# Refining an antibody Fv against a PqqD family protein

The starting design is an antibody Fv modelled against a PqqD family protein from Hyphomicrobiaceae.

Target sequence: MLHRTVPRQAFGFFTEEMDGESVLFRLGRPKAIHLNETAALIWKLSDGTRSVQDLIDFLKAEYPDAQSDVEVDVERAVADLMRVGALLSTEAKSATP

Starting design: VH: DVQLQESGPSLVKPSQTLSLTCSVTGDSIENHKWSWIRKFPGNRLEYMGFVNYNGDTYYNPSLKSRISITRDTSKNQYYLDLNSVTTEDTATYYCANVPGTYWGQGTLVTVSA VL: DIVLTQSPATLSVTPGNSVSLSCRASQSIIKFLHWYQQKSHESPRLLIKYATKSVSGIPSRFSGSGSGTDFTLSINSVETEDFGMYFCQQSYSGNRTFGGGTKLEIK

Predicted structure:
Amino acid sequence: MLHRTVPRQAFGFFTEEMDGESVLFRLGRPKAIHLNETAALIWKLSDGTRSVQDLIDFLKAEYPDAQSDVEVDVERAVADLMRVGALLSTEAKSATP
Amino acid sequence: DVQLQESGPSLVKPSQTLSLTCSVTGDSIENHKWSWIRKFPGNRLEYMGFVNYNGDTYYNPSLKSRISITRDTSKNQYYLDLNSVTTEDTATYYCANVPGTYWGQGTLVTVSA
Amino acid sequence: DIVLTQSPATLSVTPGNSVSLSCRASQSIIKFLHWYQQKSHESPRLLIKYATKSVSGIPSRFSGSGSGTDFTLSINSVETEDFGMYFCQQSYSGNRTFGGGTKLEIK
């Protein structure tokens, strides 16, 4: 279930601010990904300690008048970032160091 | 109705491993994230760490070399192991879900020679 | 580590009056701030999450406000059952931390 997924930034991606908006780059690739404010915040907060549900709960508290929109927007942003490989799931990574 | 109960020794000697069990009833432990929190003498709280839905763990950096949080879904229990304890580890230990809507009653562990 | 500073350390109040408890973070934590109550000989109880969000089963006289570095827990018309310790806790950084607490006591 996506809500229990714990996203984490993949190695080799970084952001730049361009014209007041965030743009996500991958090393060695020409295509950049535009991030709106919500997507940029989701990417910043995806540090491997927060589930998708945690992100939804936080943003619902931040935007109380748009609760159903927040959930859909978070789900879409996480799914899109995972599709391009910018966010990874931290599934089954509790193995011995 | 979710309920948590800590169990384990009340007295541990310095250099030993403190091992505690949290027994959970009323829901499967797979449905929550689970933490250990301790309260020192003087009412100071410390967040020790937690285990995510899939078994991934996060540990307080001050404890990272000594702490292990594990779970057994077949017993509906999760565990704290704290290695190499000193008298400074004397505290009341709590198990709790994340975000802390369910708590155990706490267990006092004294570390003394 | 993000340091949370709670003030005052002790707050004496007559039941029926309203109070405000302060929590200040050493850096912005947005709204990743949670409030807990701990009465004598009891486990902590979550009152407010994400600075302002109510928790099911918590009396409406408890409310939270603030964002960034400055946060407030408000108790409207304090009842005798409200006396005890109050802690803030942040979840912005991976290393979650608690404030030092405020003791709410009867005047």

All structures and outcomes here are computed predictions, untested by experiment. Binder residues are marked HC (heavy chain) or LC (light chain) and numbered sequentially along each chain; unmarked residues are the target's.

The light chain covers a helical surface, with LC I30, LC F32 and LC Y50 around target F58. LC K31 forms a salt bridge with E62, while LC S91 and LC Y92 make backbone hydrogen bonds to R50. On the heavy chain, HC N31 hydrogen-bonds to R4, HC K33 pairs with D54, and CDR-H2 lies against R4, V6, T49 and S51. Each round applies swaps to the parent, the best design so far.

## Round 1

HC Y53L/N54Y replaces a ring resting against R4 and S51 and an amide grazing T90, E91 and A92. The variant scores far below the parent and cannot be placed reliably. Losing one ring or crowding in another may disturb CDR-H2.

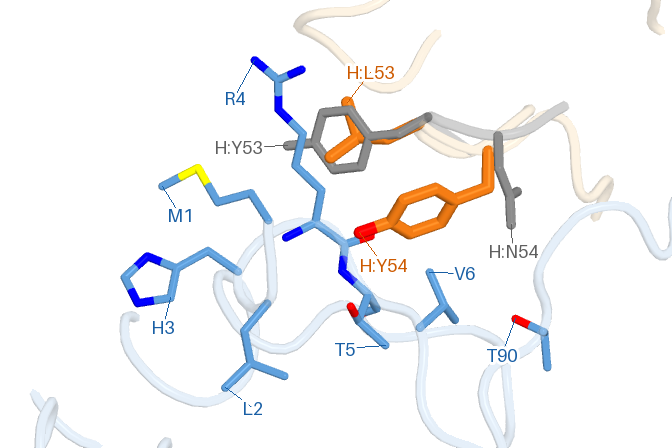
HC Y53L/N54Y overlaid on the parent's pose near target M1 to V6 and T90, with old side chains gray, new ones orange and target residues blue. In every panel, a dashed line is a polar contact in that particular model; a bond that most other predictions lack is treated as absent in the text.

## Round 2

HC Y53F/N54S trims the same two residues, while LC Y92F removes a hydroxyl from the ring touching L45. Predicted affinity falls sharply. The pose is uncertain, so contacts cannot explain the cost of these modest changes.

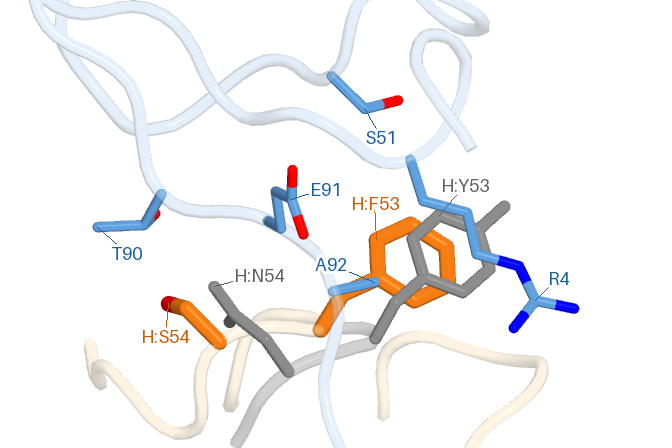
HC Y53F/N54S beside target R4, S51 and T90 to A92.

## Round 3

HC N52F enlarges a residue touching V6, and LC K31D reverses the charge paired with E62. The swaps are predicted to weaken binding greatly. No dependable pose emerges, but crowding near V6 and repulsion from E62 are both plausible.

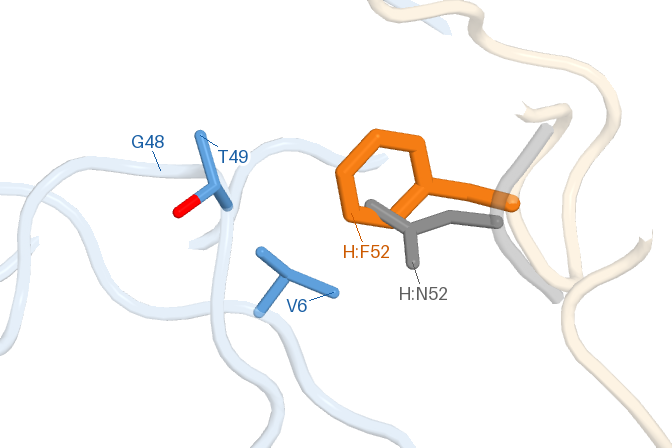
HC N52F overlaid on the parent's pose near target V6, G48 and T49.

## Round 4

HC F50Q/Y53D makes two aromatic positions polar, the first skimming T49 and the second contacting R4 and S51. The modelled interface deteriorates severely, leaving the placement unresolved. Lost ring surface may outweigh any attraction between aspartate and R4.

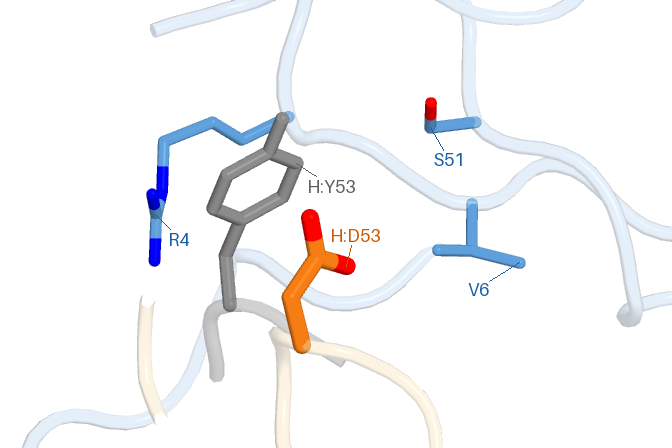
HC Y53D with target R4, V6 and S51.

## Round 5

LC Y50L/K53N/Y92V replaces a ring lying across D57, F58 and A61, a lysine brushing D57 and A61, and the ring touching L45. Predicted affinity falls. The new contacts are uncertain, though smaller side chains probably cover the helices less fully.

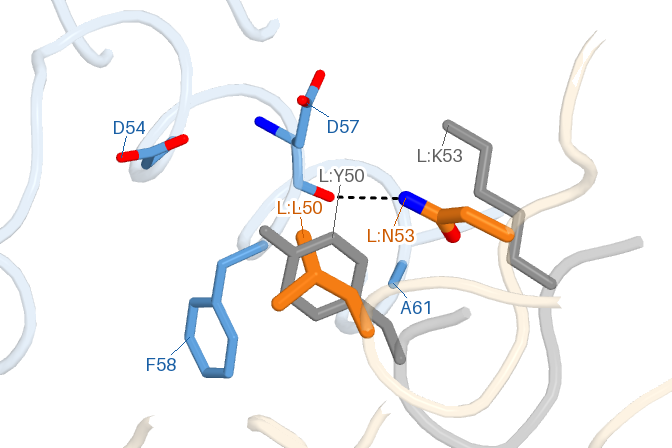
LC Y50L/K53N facing target D54, D57, F58 and A61.

## Round 6

HC E30T removes a charge at the fringe of R4, and LC S91N enlarges a residue with a backbone hydrogen bond to R50. The pair is predicted to destabilize the complex greatly, and no trustworthy pose results. The asparagine may fit poorly, or the acid near R4 may be missed.

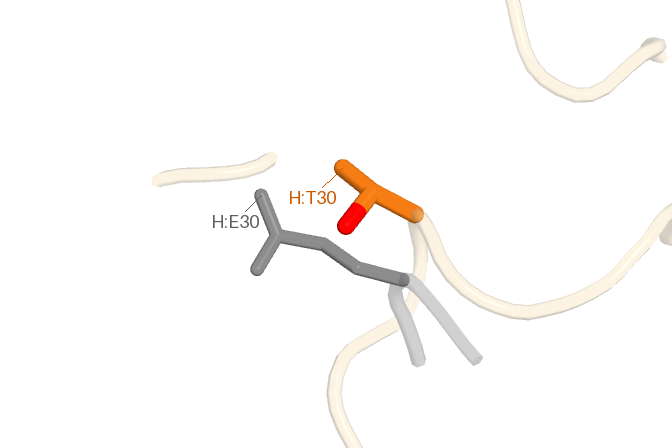
HC E30T, with no target residue near enough to draw.

## Round 7

HC E30D shortens the acid near R4, while LC Y50F/Y92H alters the rings touching F58 and L45, respectively. The variant scores about level with the parent, which is retained.

HC D30 gains a backbone hydrogen bond to R4, and HC N54 bonds to T90. LC F50 keeps the tyrosine's contacts, suggesting that they depend on the ring. LC H92 keeps the backbone bond to R50 but leaves L45, and LC F32 loses its packing with R50. Gains and losses may cancel.

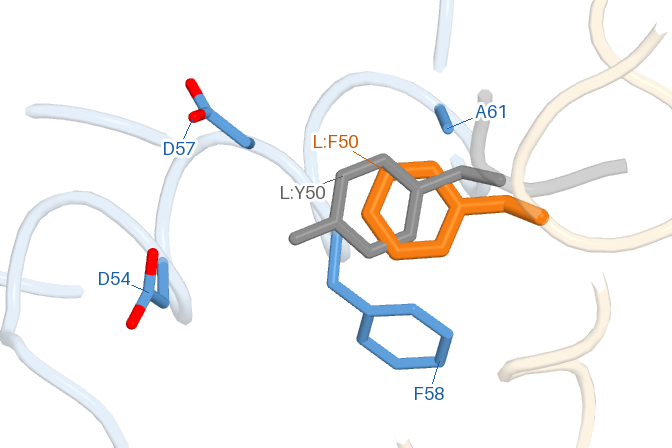
LC Y50F against target D54, D57, F58 and A61.

## Round 8

HC Y53E/Y58R puts charges in place of the ring at R4 and S51 and the ring at T49, while LC I30Y adds bulk against F58. Predicted affinity drops steeply. With no reliable pose and three contact residues altered, the cause remains open.

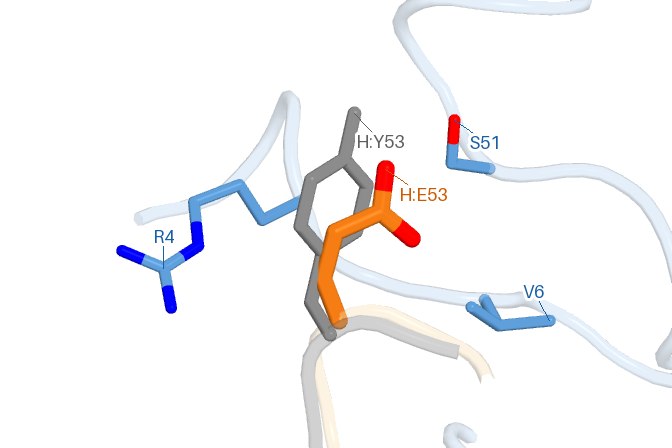
HC Y53E near target R4, V6 and S51.

## Round 9

HC H32Y/Y58H changes a histidine with no lasting target contact and the tyrosine resting on T49. The modelled interface improves, and this variant becomes the parent. HC H58 still meets T49, and HC Y32 makes no steady contact, so the contacts do not explain the gain.

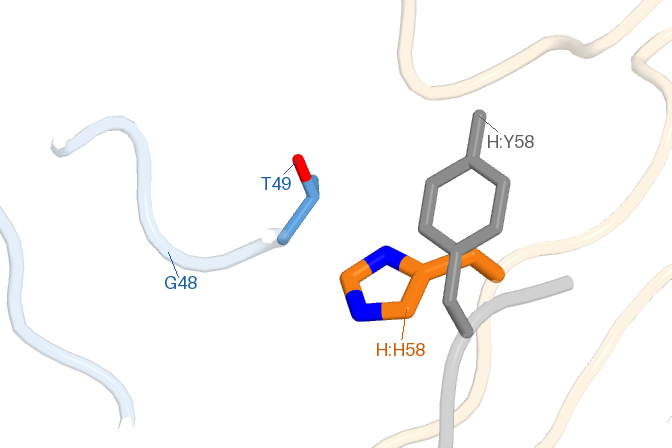
HC Y58H beside target G48 and T49.

## Round 10

LC I30L/K53H/Y92F changes residues that, in this parent, touch F58, touch A61 and make a backbone bond to R50, respectively. Predicted affinity rises, and all three swaps carry forward.

Those contacts persist, while LC H53 also reaches K60, LC K31 meets F58 and HC R71 meets A95. Broader packing may account for the gain, though no single swap can be credited.

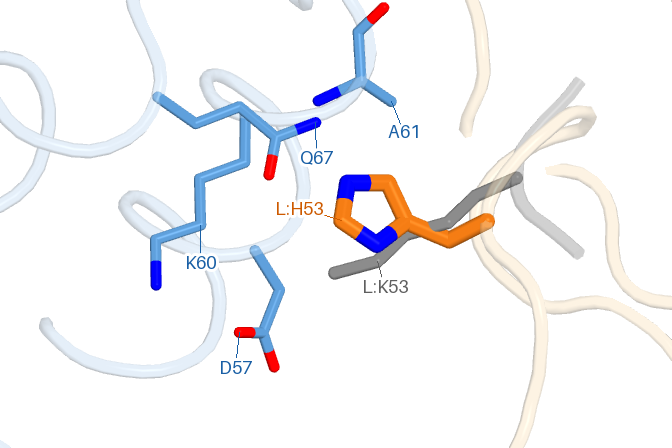
LC K53H among target D57, K60, A61 and Q67.

## Round 11

HC E30D/Y53F shortens an acid grazing R4 and S94 and removes the hydroxyl from a ring now contacting R4, V6, S51 and A92. The variant scores above the parent and replaces it.

HC D30 sits against S94 and hydrogen-bonds to it. HC F53 loses V6 but keeps the other contacts and a backbone-to-backbone bond with K93. The shorter acid may help secure the target's C-terminal loop.

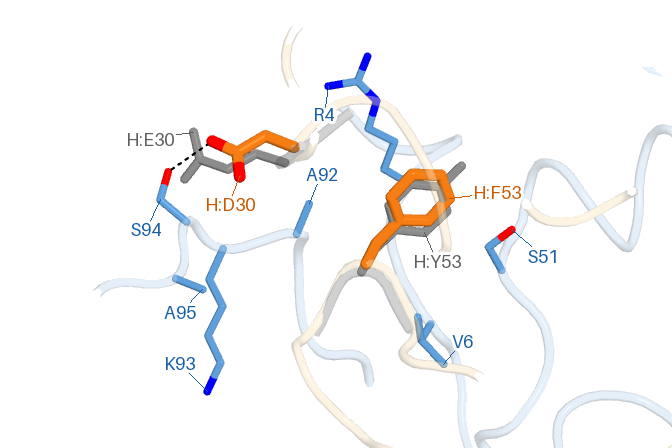
HC E30D/Y53F with target R4, V6, S51 and A92 to A95.

## Round 12

HC F53E/T57A/H58N replaces the ring contacting R4, S51 and A92, a threonine without steady contact, and the histidine at T49. The swaps are predicted to weaken binding substantially.

HC N58 still meets T49, but HC E53 retains only R4. HC D30 loses S94, and HC N31 loses its packing with R4. Removing the ring may loosen this whole patch.

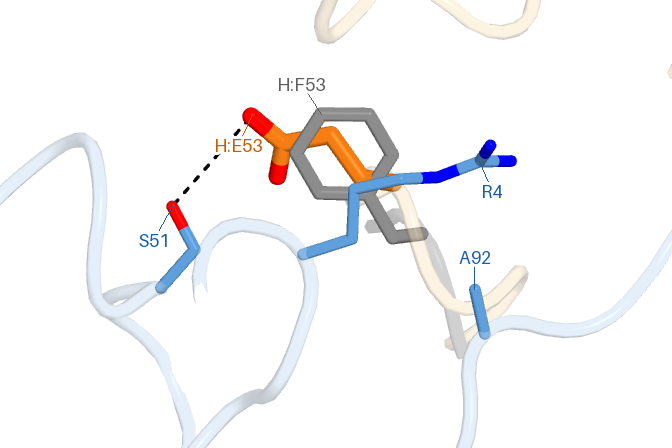
HC F53E near target R4, S51 and A92.

## Round 13

HC F53E/H58N replaces the same ring and histidine while leaving HC T57 intact. This variant scores far below the parent, so the previous loss does not require HC T57A.

HC E53 only skims V6, A92 and K93, and HC N58 hardly reaches T49. HC N52 loses its bond to the T49 backbone, and HC N54 leaves V6. In this setting, CDR-H2 appears poorly seated.

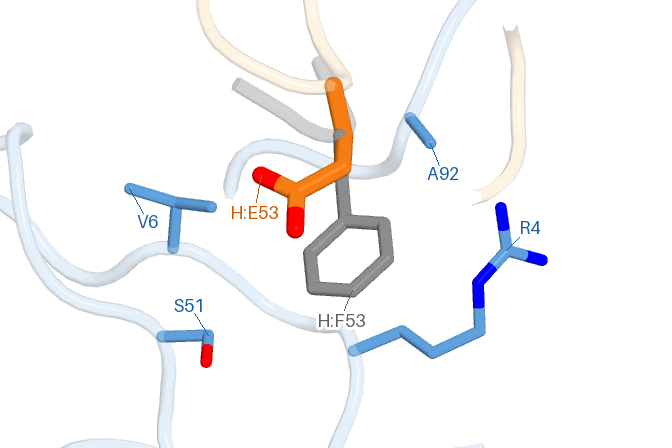
HC F53E beside target R4, V6, S51 and A92.

## Round 14

HC D30G removes the side chain bonded to S94. LC Y50W/F92K enlarges the ring on D57 and F58 and adds a positive charge where the backbone bonds to R50. The modelled interface deteriorates sharply.

The pose shifts. LC W50 adds A61, and the light chain gains bonds to E62, but HC G30 loses S94 and HC F53 loses A92 and K93. LC K92 keeps the backbone bond while bringing like charge near R50. Repulsion and a looser hold on the C-terminal loop probably outweigh the gains.

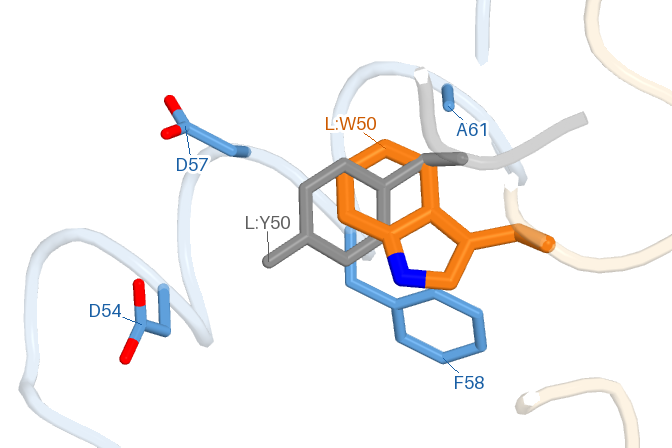
LC Y50W facing target D54, D57, F58 and A61.

## Round 15

HC F53E/H58N/V98G replaces the ring at R4, S51 and A92, the histidine at T49, and a CDR-H3 valine with no steady target contact. The combination is predicted to stabilize the complex and becomes the parent.

In a shifted pose, HC E53 lies against R4 and hydrogen-bonds to S51, despite the like charge of nearby D54. HC N58 keeps T49, HC N54 bonds to the T90 backbone, and HC D56 forms a salt bridge with K93, although HC D30 loses S94.

Only HC V98G separates this variant from round 13, so it accounts for the reversal in this background. HC G98 makes no steady contact itself; its small size or flexibility may let the Fv settle differently.

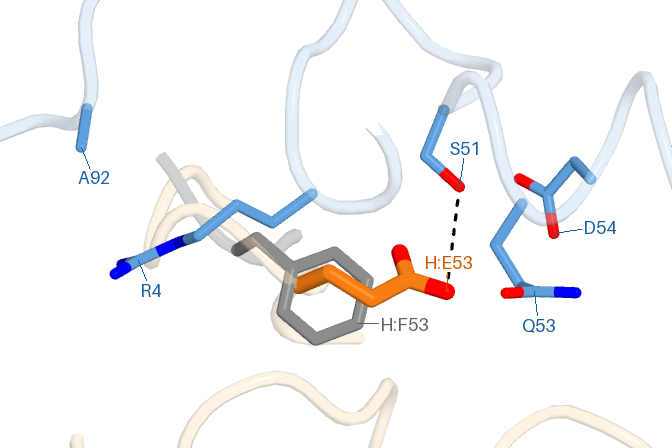
HC F53E among target R4, S51, Q53, D54 and A92.

## The final design and what the target favors

The round 15 design is the best overall and scores far above the start, with a confidently predicted interface. It carries HC E30D/H32Y/Y53E/Y58N/V98G and LC I30L/K53H/Y92F.

Final design: VH: DVQLQESGPSLVKPSQTLSLTCSVTGDSIDNYKWSWIRKFPGNRLEYMGFVNENGDTNYNPSLKSRISITRDTSKNQYYLDLNSVTTEDTATYYCANGPGTYWGQGTLVTVSA VL: DIVLTQSPATLSVTPGNSVSLSCRASQSILKFLHWYQQKSHESPRLLIKYATHSVSGIPSRFSGSGSGTDFTLSINSVETEDFGMYFCQQSFSGNRTFGGGTKLEIK

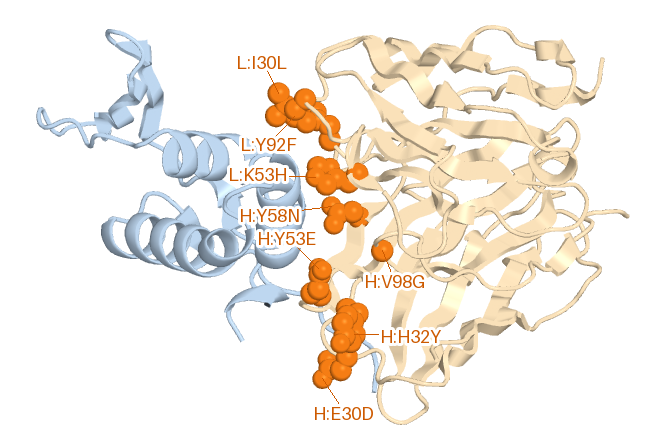
The final complex, with the target pale blue, the binder pale orange and side chains that differ from the start as orange spheres.

On the light chain, the predictions favor hydrophobic cover for target F58: an aliphatic residue at LC 30 and rings at LC 32 and LC 50. Histidine suits LC 53 beside A61. LC 91 and LC 92 hold R50 through backbone bonds, with serine and an uncharged ring as the favored occupants.

On the heavy chain, they favor a polar network: HC N31 with R4, HC K33 with D54, HC D56 with K93, and HC N52 and HC N54 with the target backbone. HC 53 suits an aromatic ring while HC V98 remains; glutamate is favored there only alongside HC N58 and HC G98.

The predictions discourage bulky rings at HC 52 and HC 54, an acid at LC 31 near E62, and lysine at LC 92 near R50, although each appears only with other swaps. They also favor judging contact residues together with the residues behind them, since a swap with no steady contact can reverse an outcome.